# Side-chain swaps in a minibinder against Streptomyces MsrA

The target is peptide methionine sulfoxide reductase MsrA from an unclassified Streptomyces.

Target sequence: MSSNEQILTLGPGCFWSFDAVARRTPGITSSVAGYAGDDGPPPDYAAYQRSGHNPQKFVEAVQVTFQPDEVSIEEILVLFFQSHDPTTPNQSGADRGSIYHSTIFYSDEHQRAAAEKIMDLVRQKLDGDIVTDVRPSGQFIVADADQQDFYNKHRYEPYCRSVIQPKLRTLGLEVN

Starting binder sequence: EEEEEEEEEEEEEEDEKEDRELRMKARFLRTLYNLFGGGVPSDDPETEAERMEMVEEIYEEIMQ

Structure prediction before any mutation:
């Protein structure tokens, strides 16, 4: 990581959509889909599927690396809020379960303050009941390779065509 | 000649910084417009002016 690059970890609901947004954002140099949660045992995906067991509060997340001289943390956070529904607890659109809860992870006070500033702005300007958690960074578990760059690999699949492409268009980002 | 070259290099660096800052601002304003301005531009010029004024105010609030 260069001396100027920063890392930000965001839980945007389904990580496929924001991964596609991040990869199209000038100044973001890396986007990695994964699972972010508190320190402790790694996620038990089988237990989660059976009963919702999620004691470290893992969420689907995208970890981005960015050049602050090319894109501000504030712009990344605005893009984050545009990419999913931050108003429903333990859910993002049709994706239900605690793993889809809207979350911002911070690694220092600057990131925490930026997150709170943008959340206050979004609440104020959109009259939305934002339920996004602002949490300290813990574990980040990289998702399997087939989850990385999912939109570009699966562009014509129903989720990509019906969910991701409209989001990219609304954001003014390249669909292809 | 050497002093003149250094002055020109400093001027070019400042111009490049200003260009980068302008591009970042323009992009951020577009991002803010997409979130707060309704997405697709309105055919009504008065509505567009109100949206842009709001977006400029939001930008200034963020960047103050």
């Amino acid at each position: 990581m260069s001396s100027n690059e920063q890392i930000l970890t965001l839980g945007p609901g389904c990580f496929w959509s924001f991964d596609a947004v991040a990869r199209r954002t000038p100044g973001i140099t890396s986007s990695v889909a994964g699972y972010a949660g508190d320190d402790g045992p790694p996620p038990d995906y089988a237990a989660y599927q059976r009963s919702g067991h999620n004691p470290q509060k893992f969420v689907e997340a995208v970890q981005v690396t960015f050049q602050p001289d090319e894109v501000s943390i504030e712009e990344i956070l605005v893009l984050f809020f545009q990419s999913h529904d931050p108003t429903t607890p333990n859910q993002s659109g049709a994706d239900r379960g605690s793993i889809y809860h809207s979350t911002i992870f911070y690694s220092d006070e600057h990131q925490r303050a930026a997150a709170e500033k943008i959340m206050d702005l979004v609440r104020q300007k959109l009259d939305g009941d934002i339920v996004t958690d602002v949490r300290p960074s813990g574990q980040f578990i990289v998702a399997d390779a087939d989850q990385q760059d999912f939109y570009n690999k699966h562009r014509y699949e129903p989720y990509c065509r019906s969910v991701i492409q409209p989001k990219l268009r609304t954001l003014g980002l390249e669909v292809n | 000649e050497e002093e003149e070259e250094e002055e020109e290099e400093e001027e070019e660096e400042e111009d490049e910084k200003e260009d980068r800052e302008l591009r970042m601002k323009a992009r951020f304003l577009r991002t803010l417009y997409n979130l707060f301005g309704g997405g697709v531009p309105s055919d009504d010029p008065e509505t567009e002016a109100e949206r842009m004024e709001m977006v400029e105010e939001i930008y200034e609030e963020i960047m103050q």

All structures are computed, and the effects on binding drawn from them are predictions that no experiment has checked.

## Phe28 to Lys and Glu61 to Thr

In the binder's first helix, Phe28 lies against target Glu74, Glu75 and Val78; in its second, Glu61 grazes target Leu121 and Gln124. Swapping both is expected to hurt, so the starting design remains the running best. The variant cannot be placed reliably. Despite the nearby glutamates, lysine may be a poor substitute for a ring covering Val78.

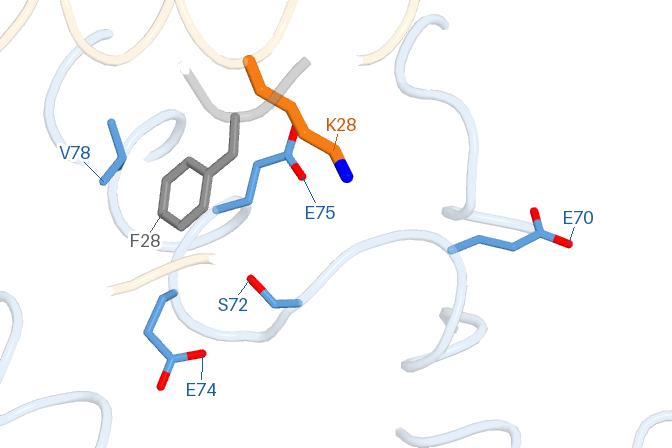
Phe28 to Lys near target Glu74, Glu75 and Val78, with the old side chain gray, the new one orange and target residues blue. Only one of the repeated predictions is pictured each time, with dashes for its possible hydrogen bonds; the text follows the consensus of the predictions, so the two can differ.

## Phe36 to His and Ile62 to Arg

Phe36, late in the first helix, touches target Leu121, Lys125 and Leu126. Ile62, in the second, meets target Glu74, Ile118 and Leu121, and its backbone hydrogen-bonds to Lys117. The pair is expected to hurt badly and is dropped. No dependable binding mode emerges, perhaps because polar groups now face a largely hydrophobic patch.

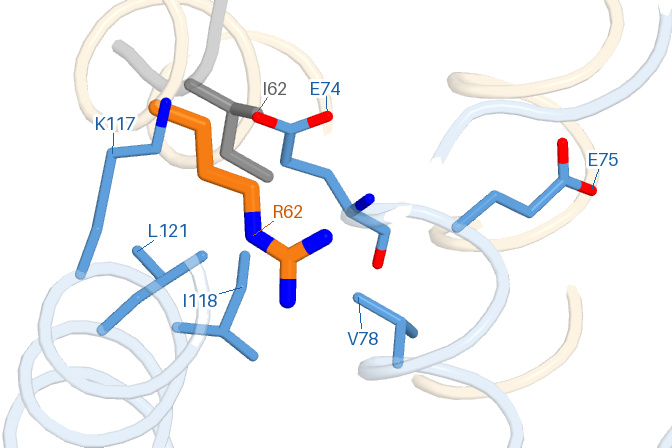
Ile62 to Arg, overlaid on the earlier pose, beside target Lys117, Ile118 and Leu121.

## Phe28 to Lys and Leu32 to Val

Phe28 and Leu32, a helical turn apart, both contact target Val78. This round is expected to hurt, and neither swap is kept. Placement is again uncertain, and the recurrence of Lys28 casts suspicion on losing the ring.

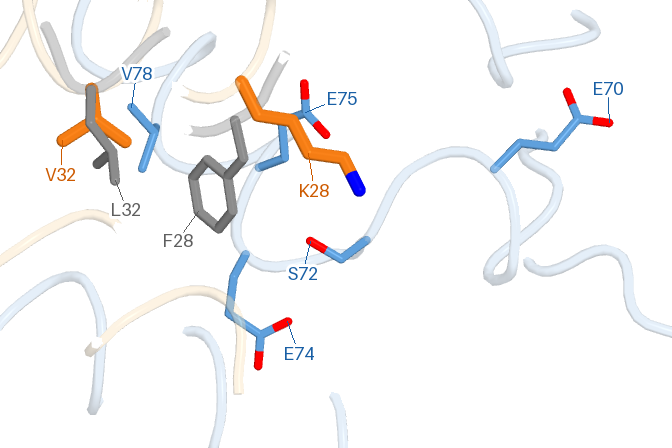
Phe28 to Lys and Leu32 to Val near target Glu74, Glu75 and Val78.

## Met24 to Lys and Gly38 to Glu

Met24, in the first helix, rests on the target loop of Asp69, Glu70 and Val71, while Gly38, in a binder loop, has no lasting partner. These swaps are expected to help and enter the running best. Lys24 hydrogen-bonds to the target's Asp69 backbone and lies along Glu70; its charge plausibly suits this acidic loop. Glu38 makes no persistent contact, although its contribution cannot be separated.

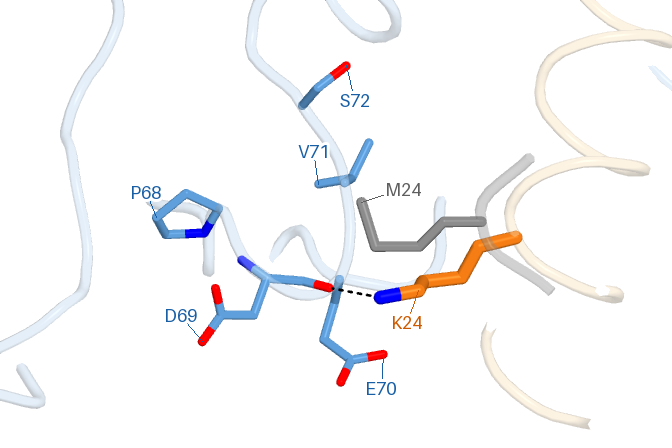
Met24 to Lys at the target loop from Pro68 to Ser72.

## Leu35 to Phe and Phe36 to Val

Binder Leu35 now touches target Val78, Phe81, Gln82 and Leu126, while Phe36 covers Leu121, Val122, Lys125 and Leu126. Changing them together is expected to help, and both swaps carry forward. Phe35 spans target Val78, Gln82, Leu121, Val122 and Lys125, and Val36 makes a backbone hydrogen bond to Lys125. The relocated ring seems well placed to bridge two target helices. Binder Lys24 also shifts its hydrogen bond to the target's Pro68 backbone.

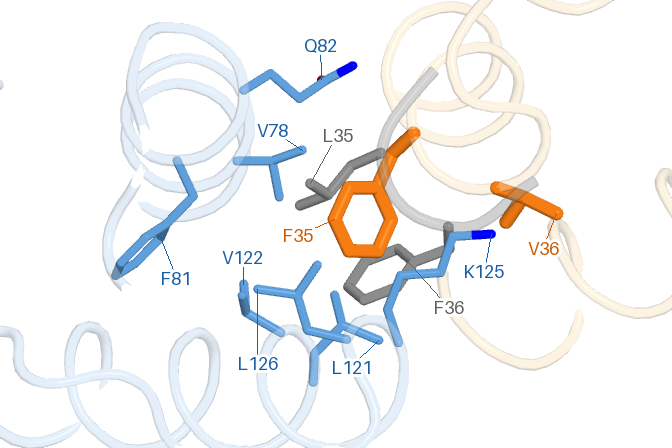
Leu35 to Phe and Phe36 to Val among target Val78, Gln82, Leu121 and Lys125.

## Arg27 to Asn, Phe35 to Glu and Glu38 to Ser

Arg27, in the first helix, touches target Pro26 and forms a salt bridge with Glu70. Phe35 bridges the target helices, and Glu38 now pairs with target Lys125. Replacing all three is expected to hurt severely, so the running best stands. The complex has no trustworthy arrangement; burying a carboxylate while removing salt bridges is probably costly.

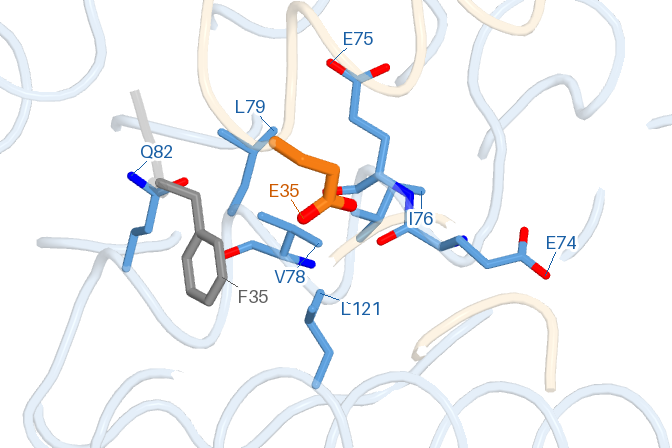
Phe35 to Glu, overlaid on the earlier pose, near target Val78, Gln82 and Leu121.

## Arg20 to Asp and Phe35 to Ile

Arg20, in the first helix, forms a salt bridge with target Glu70, and Phe35 reaches from target Val78 to Lys125. The swaps are expected to hurt and are discarded. Asp20 leaves the interface, and Ile35 touches only target Gln82 and Leu171. Charge repulsion or the lost bridge between helices could be responsible.

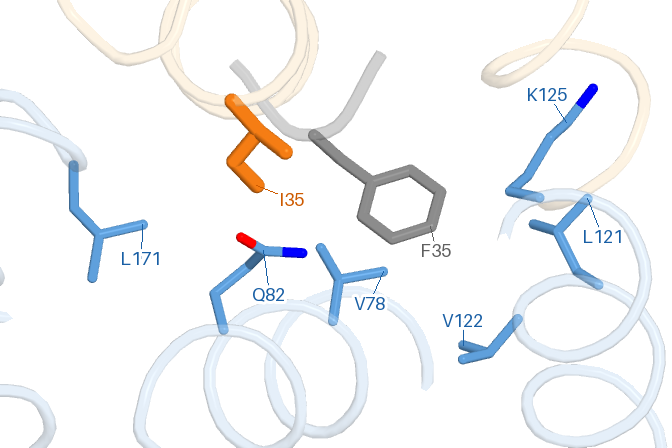
Phe35 to Ile with target Val78, Gln82, Leu121 and Leu171.

## Arg20 to Phe and Glu38 to Ala

Binder Arg20 and Glu38 pair with target Glu70 and Lys125, respectively. This combination is expected to hurt greatly and is not retained. Phe20 lies against target Asp69 and Glu70, while Ala38 loses contact. Nonpolar packing apparently cannot replace the charge pairs.

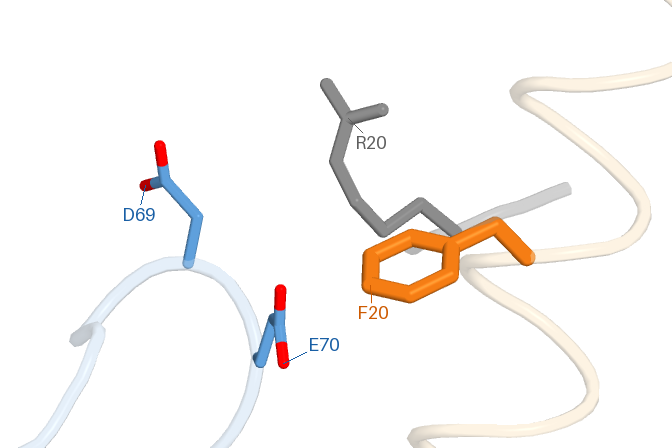
Arg20 to Phe beside target Asp69 and Glu70.

## Glu1 to Ser, Thr31 to Val and Gly37 to Thr

Thr31, in the first helix, sits against target Glu75, Val78 and Leu79. Glu1, at the binder's terminus, and Gly37, ending that helix, have no stable partners. The three swaps are expected to help and join the running best. Val31 keeps the same neighbors, while Ser1 and Thr37 stay off the interface. A methyl replacing the hydroxyl may suit Val78 and Leu79, though no variant isolates it.

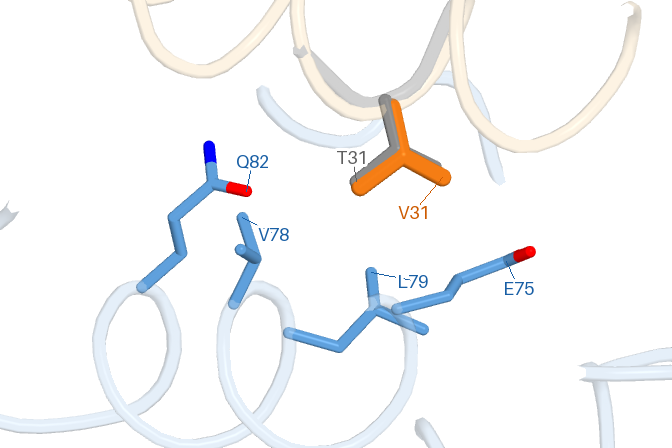
Thr31 to Val against target Glu75, Val78 and Leu79.

## Glu4 to Ala and Gln64 to Ala

Neither Glu4, early in the first helix, nor the binder's terminal Gln64 engages the target consistently. The expected effect is negligible, and the running best is unchanged. Both alanines also lack lasting contacts, which probably explains the indifference.

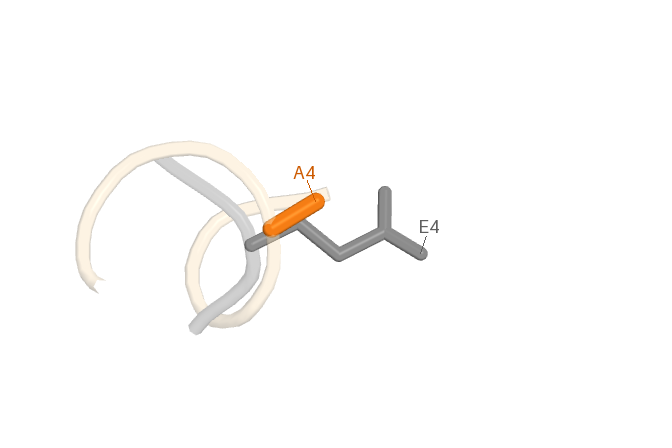
Glu4 to Ala, with no target residue close enough to draw.

## Arg27 to Tyr and Ile62 to Ala

In the running best, Arg27 touches target Pro26, and Ile62 both contacts and hydrogen-bonds to target Lys117. These swaps are expected to hurt substantially and are set aside. Tyr27 reaches target Leu79 and Leu171, Ala62 keeps only the backbone bond, and binder Phe35 loses target Leu121 and Lys125. The binder may have shifted at the expense of its central packing.

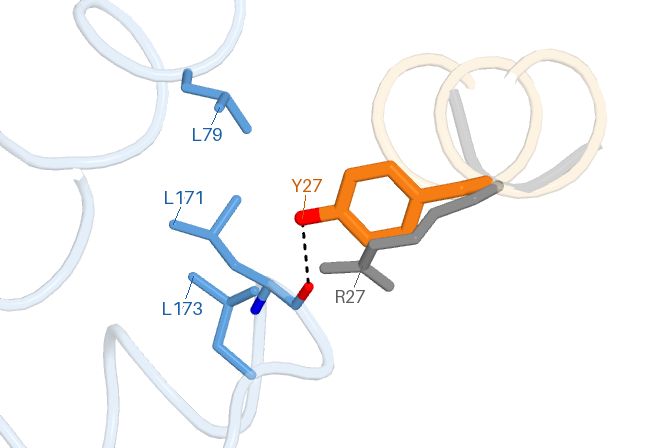
Arg27 to Tyr near target Leu79 and Leu171, with the old binder overlaid on the new pose.

## Arg27 to Phe, Val31 to Asn and Phe35 to Asn

Along one binder face, Arg27 meets target Pro26, Val31 covers Val78 and Leu79, and Phe35 extends to Leu121. Swapping the three is expected to hurt heavily, and none is kept. The binder's position becomes uncertain, plausibly because polar amides suit the hydrophobic center poorly.

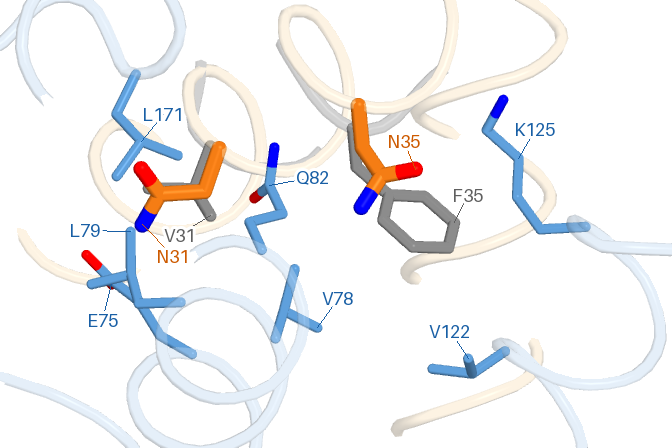
Val31 to Asn and Phe35 to Asn, overlaid on the earlier pose, near target Val78, Leu79 and Val122.

## Lys24 to Arg and Phe35 to Leu

Binder Lys24 bonds to the target's Pro68 backbone and lies along Glu70, Val71 and Ser72; Phe35 spans both target helices. Though chemically conservative, the pair is expected to hurt sharply and is dropped. Arg24 bonds to target Asp69 instead, losing Val71 and Ser72. Leu35 touches target Val78, Gln82 and Leu126 but misses Leu121, Val122 and Lys125. Shape may matter at either site.

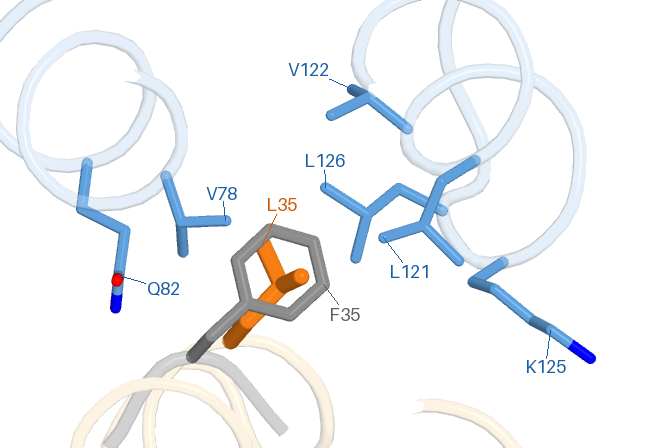
Phe35 to Leu among target Val78, Gln82, Leu121 and Leu126.

## Arg27 to Ile and Ile62 to Val

Binder Arg27 rests on target Pro26, and Ile62 on Lys117. This round is expected to hurt, leaving the running best in place. Ile27 only brushes Pro26, while Val62 keeps the backbone bond and contacts target Ile118. These modest changes do not clearly explain the loss.

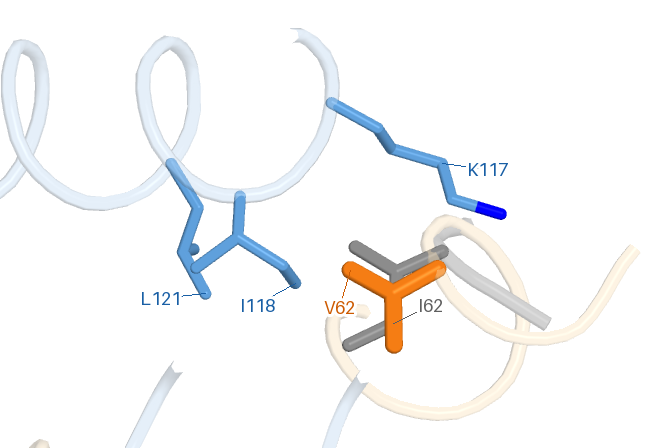
Ile62 to Val beside target Lys117, Ile118 and Leu121.

## Arg27 to Asn, Phe28 to Lys and Met63 to Asn

Binder Arg27 touches target Pro26, Phe28 covers Glu74, Glu75 and Val78, and Met63, in the second helix, meets Glu74. The swaps are expected to hurt considerably and are discarded. Asn27 scarcely reaches the target, Lys28 retains only Glu75, and Asn63 disengages. Thinner packing along this target helix is a likely cause.

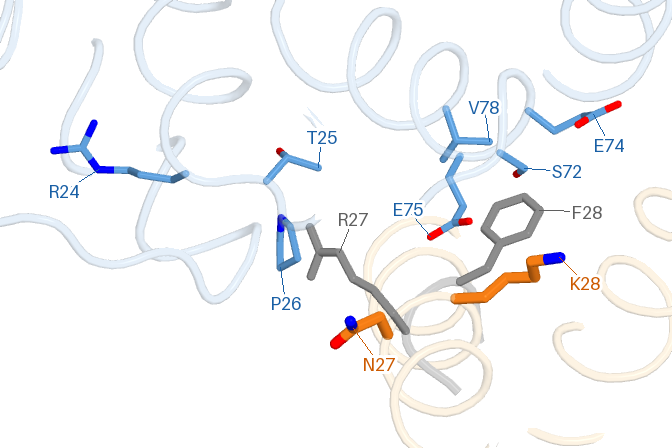
Phe28 to Lys and Arg27 to Asn near target Pro26, Glu75 and Val78.

## Leu32 to Ala and Phe35 to Lys

Binder Leu32 and Phe35 both cover target Val78. Changing them is expected to hurt badly, so both stay as they were. No reliable complex results, presumably because alanine removes bulk while lysine brings charge into a nonpolar site near target Lys125.

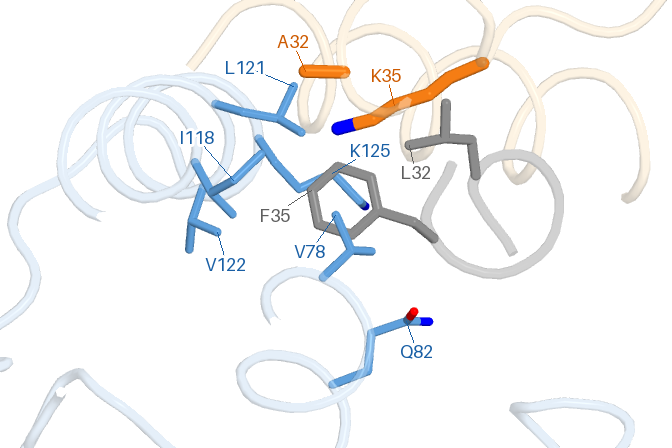
Phe35 to Lys and Leu32 to Ala, overlaid on the earlier pose, near target Val78, Leu121 and Lys125.

## Arg27 to Gln, Phe28 to Pro and Val31 to Tyr

Binder Arg27 meets target Pro26, while Phe28 and Val31 share target Glu75 and Val78. Together the swaps are expected to hurt severely, and none carries forward. The docking is unresolved; proline may distort the helix, and tyrosine may crowd a site that accommodates valine.

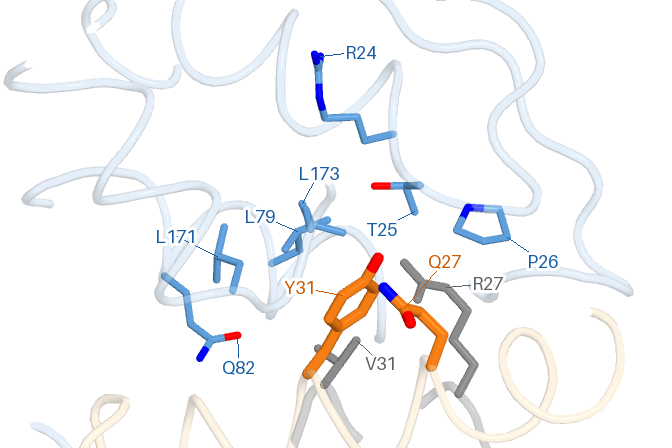
Val31 to Tyr and Arg27 to Gln near target Pro26, Leu79 and Leu171.

## Arg27 to Ala, Asn34 to Glu and Gly39 to Lys

Binder Arg27 contacts target Pro26, Asn34 in the first helix hydrogen-bonds to the target's Leu171 backbone, and loop residue Gly39 skims target Thr170. This set is expected to hurt greatly and is not adopted. Placement is unreliable, possibly because glutamate cannot donate a hydrogen bond as asparagine can.

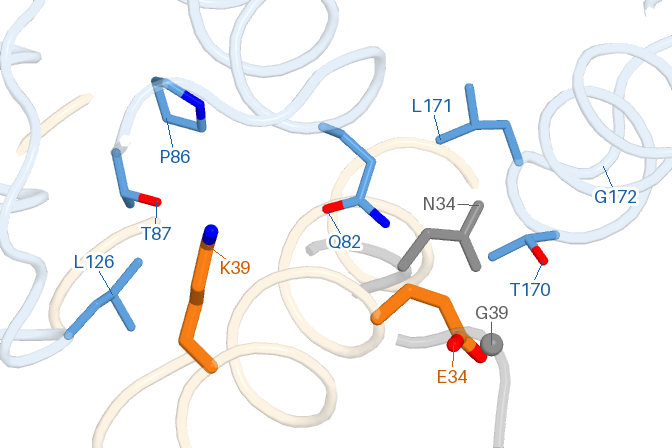
Asn34 to Glu and Gly39 to Lys near target Thr170, Leu171 and Gly172.

## What the target asks of a binder

The best design overall comes from the round introducing Ser1, Val31 and Thr37, and also carries Lys24, Phe35, Val36 and Glu38. Its interface is confidently modeled, and it is predicted to bind far better than the start.

Final binder sequence: SEEEEEEEEEEEEEDEKEDRELRKKARFLRVLYNFVTEGVPSDDPETEAERMEMVEEIYEEIMQ

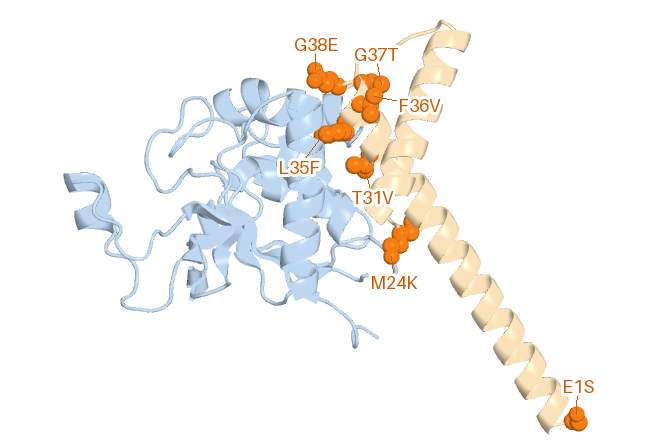
The final complex, with the target pale blue, the binder pale orange and side chains differing from the start as orange spheres.

The predictions favor a hydrophobic center around target Val78: a ring at binder position 28, compact valine at 31, leucine at 32, and phenylalanine at 35 reaching across to target Leu121 and Val122. Binder Ile58, Ile62 and Met63 add contacts from the second helix.

At the edges, they favor binder Lys24 on the target's acidic loop, Arg20 retained nearby, Asn34 bonding to the target's Leu171 backbone, and Glu38 paired with target Lys125. Arg27 seems worth keeping, since every variant replacing it fares worse.

They disfavor charged or amide side chains in the center, proline within the contact helix, and smaller residues at 35 or 62. Because swaps always come in groups, each single-position preference remains an inference.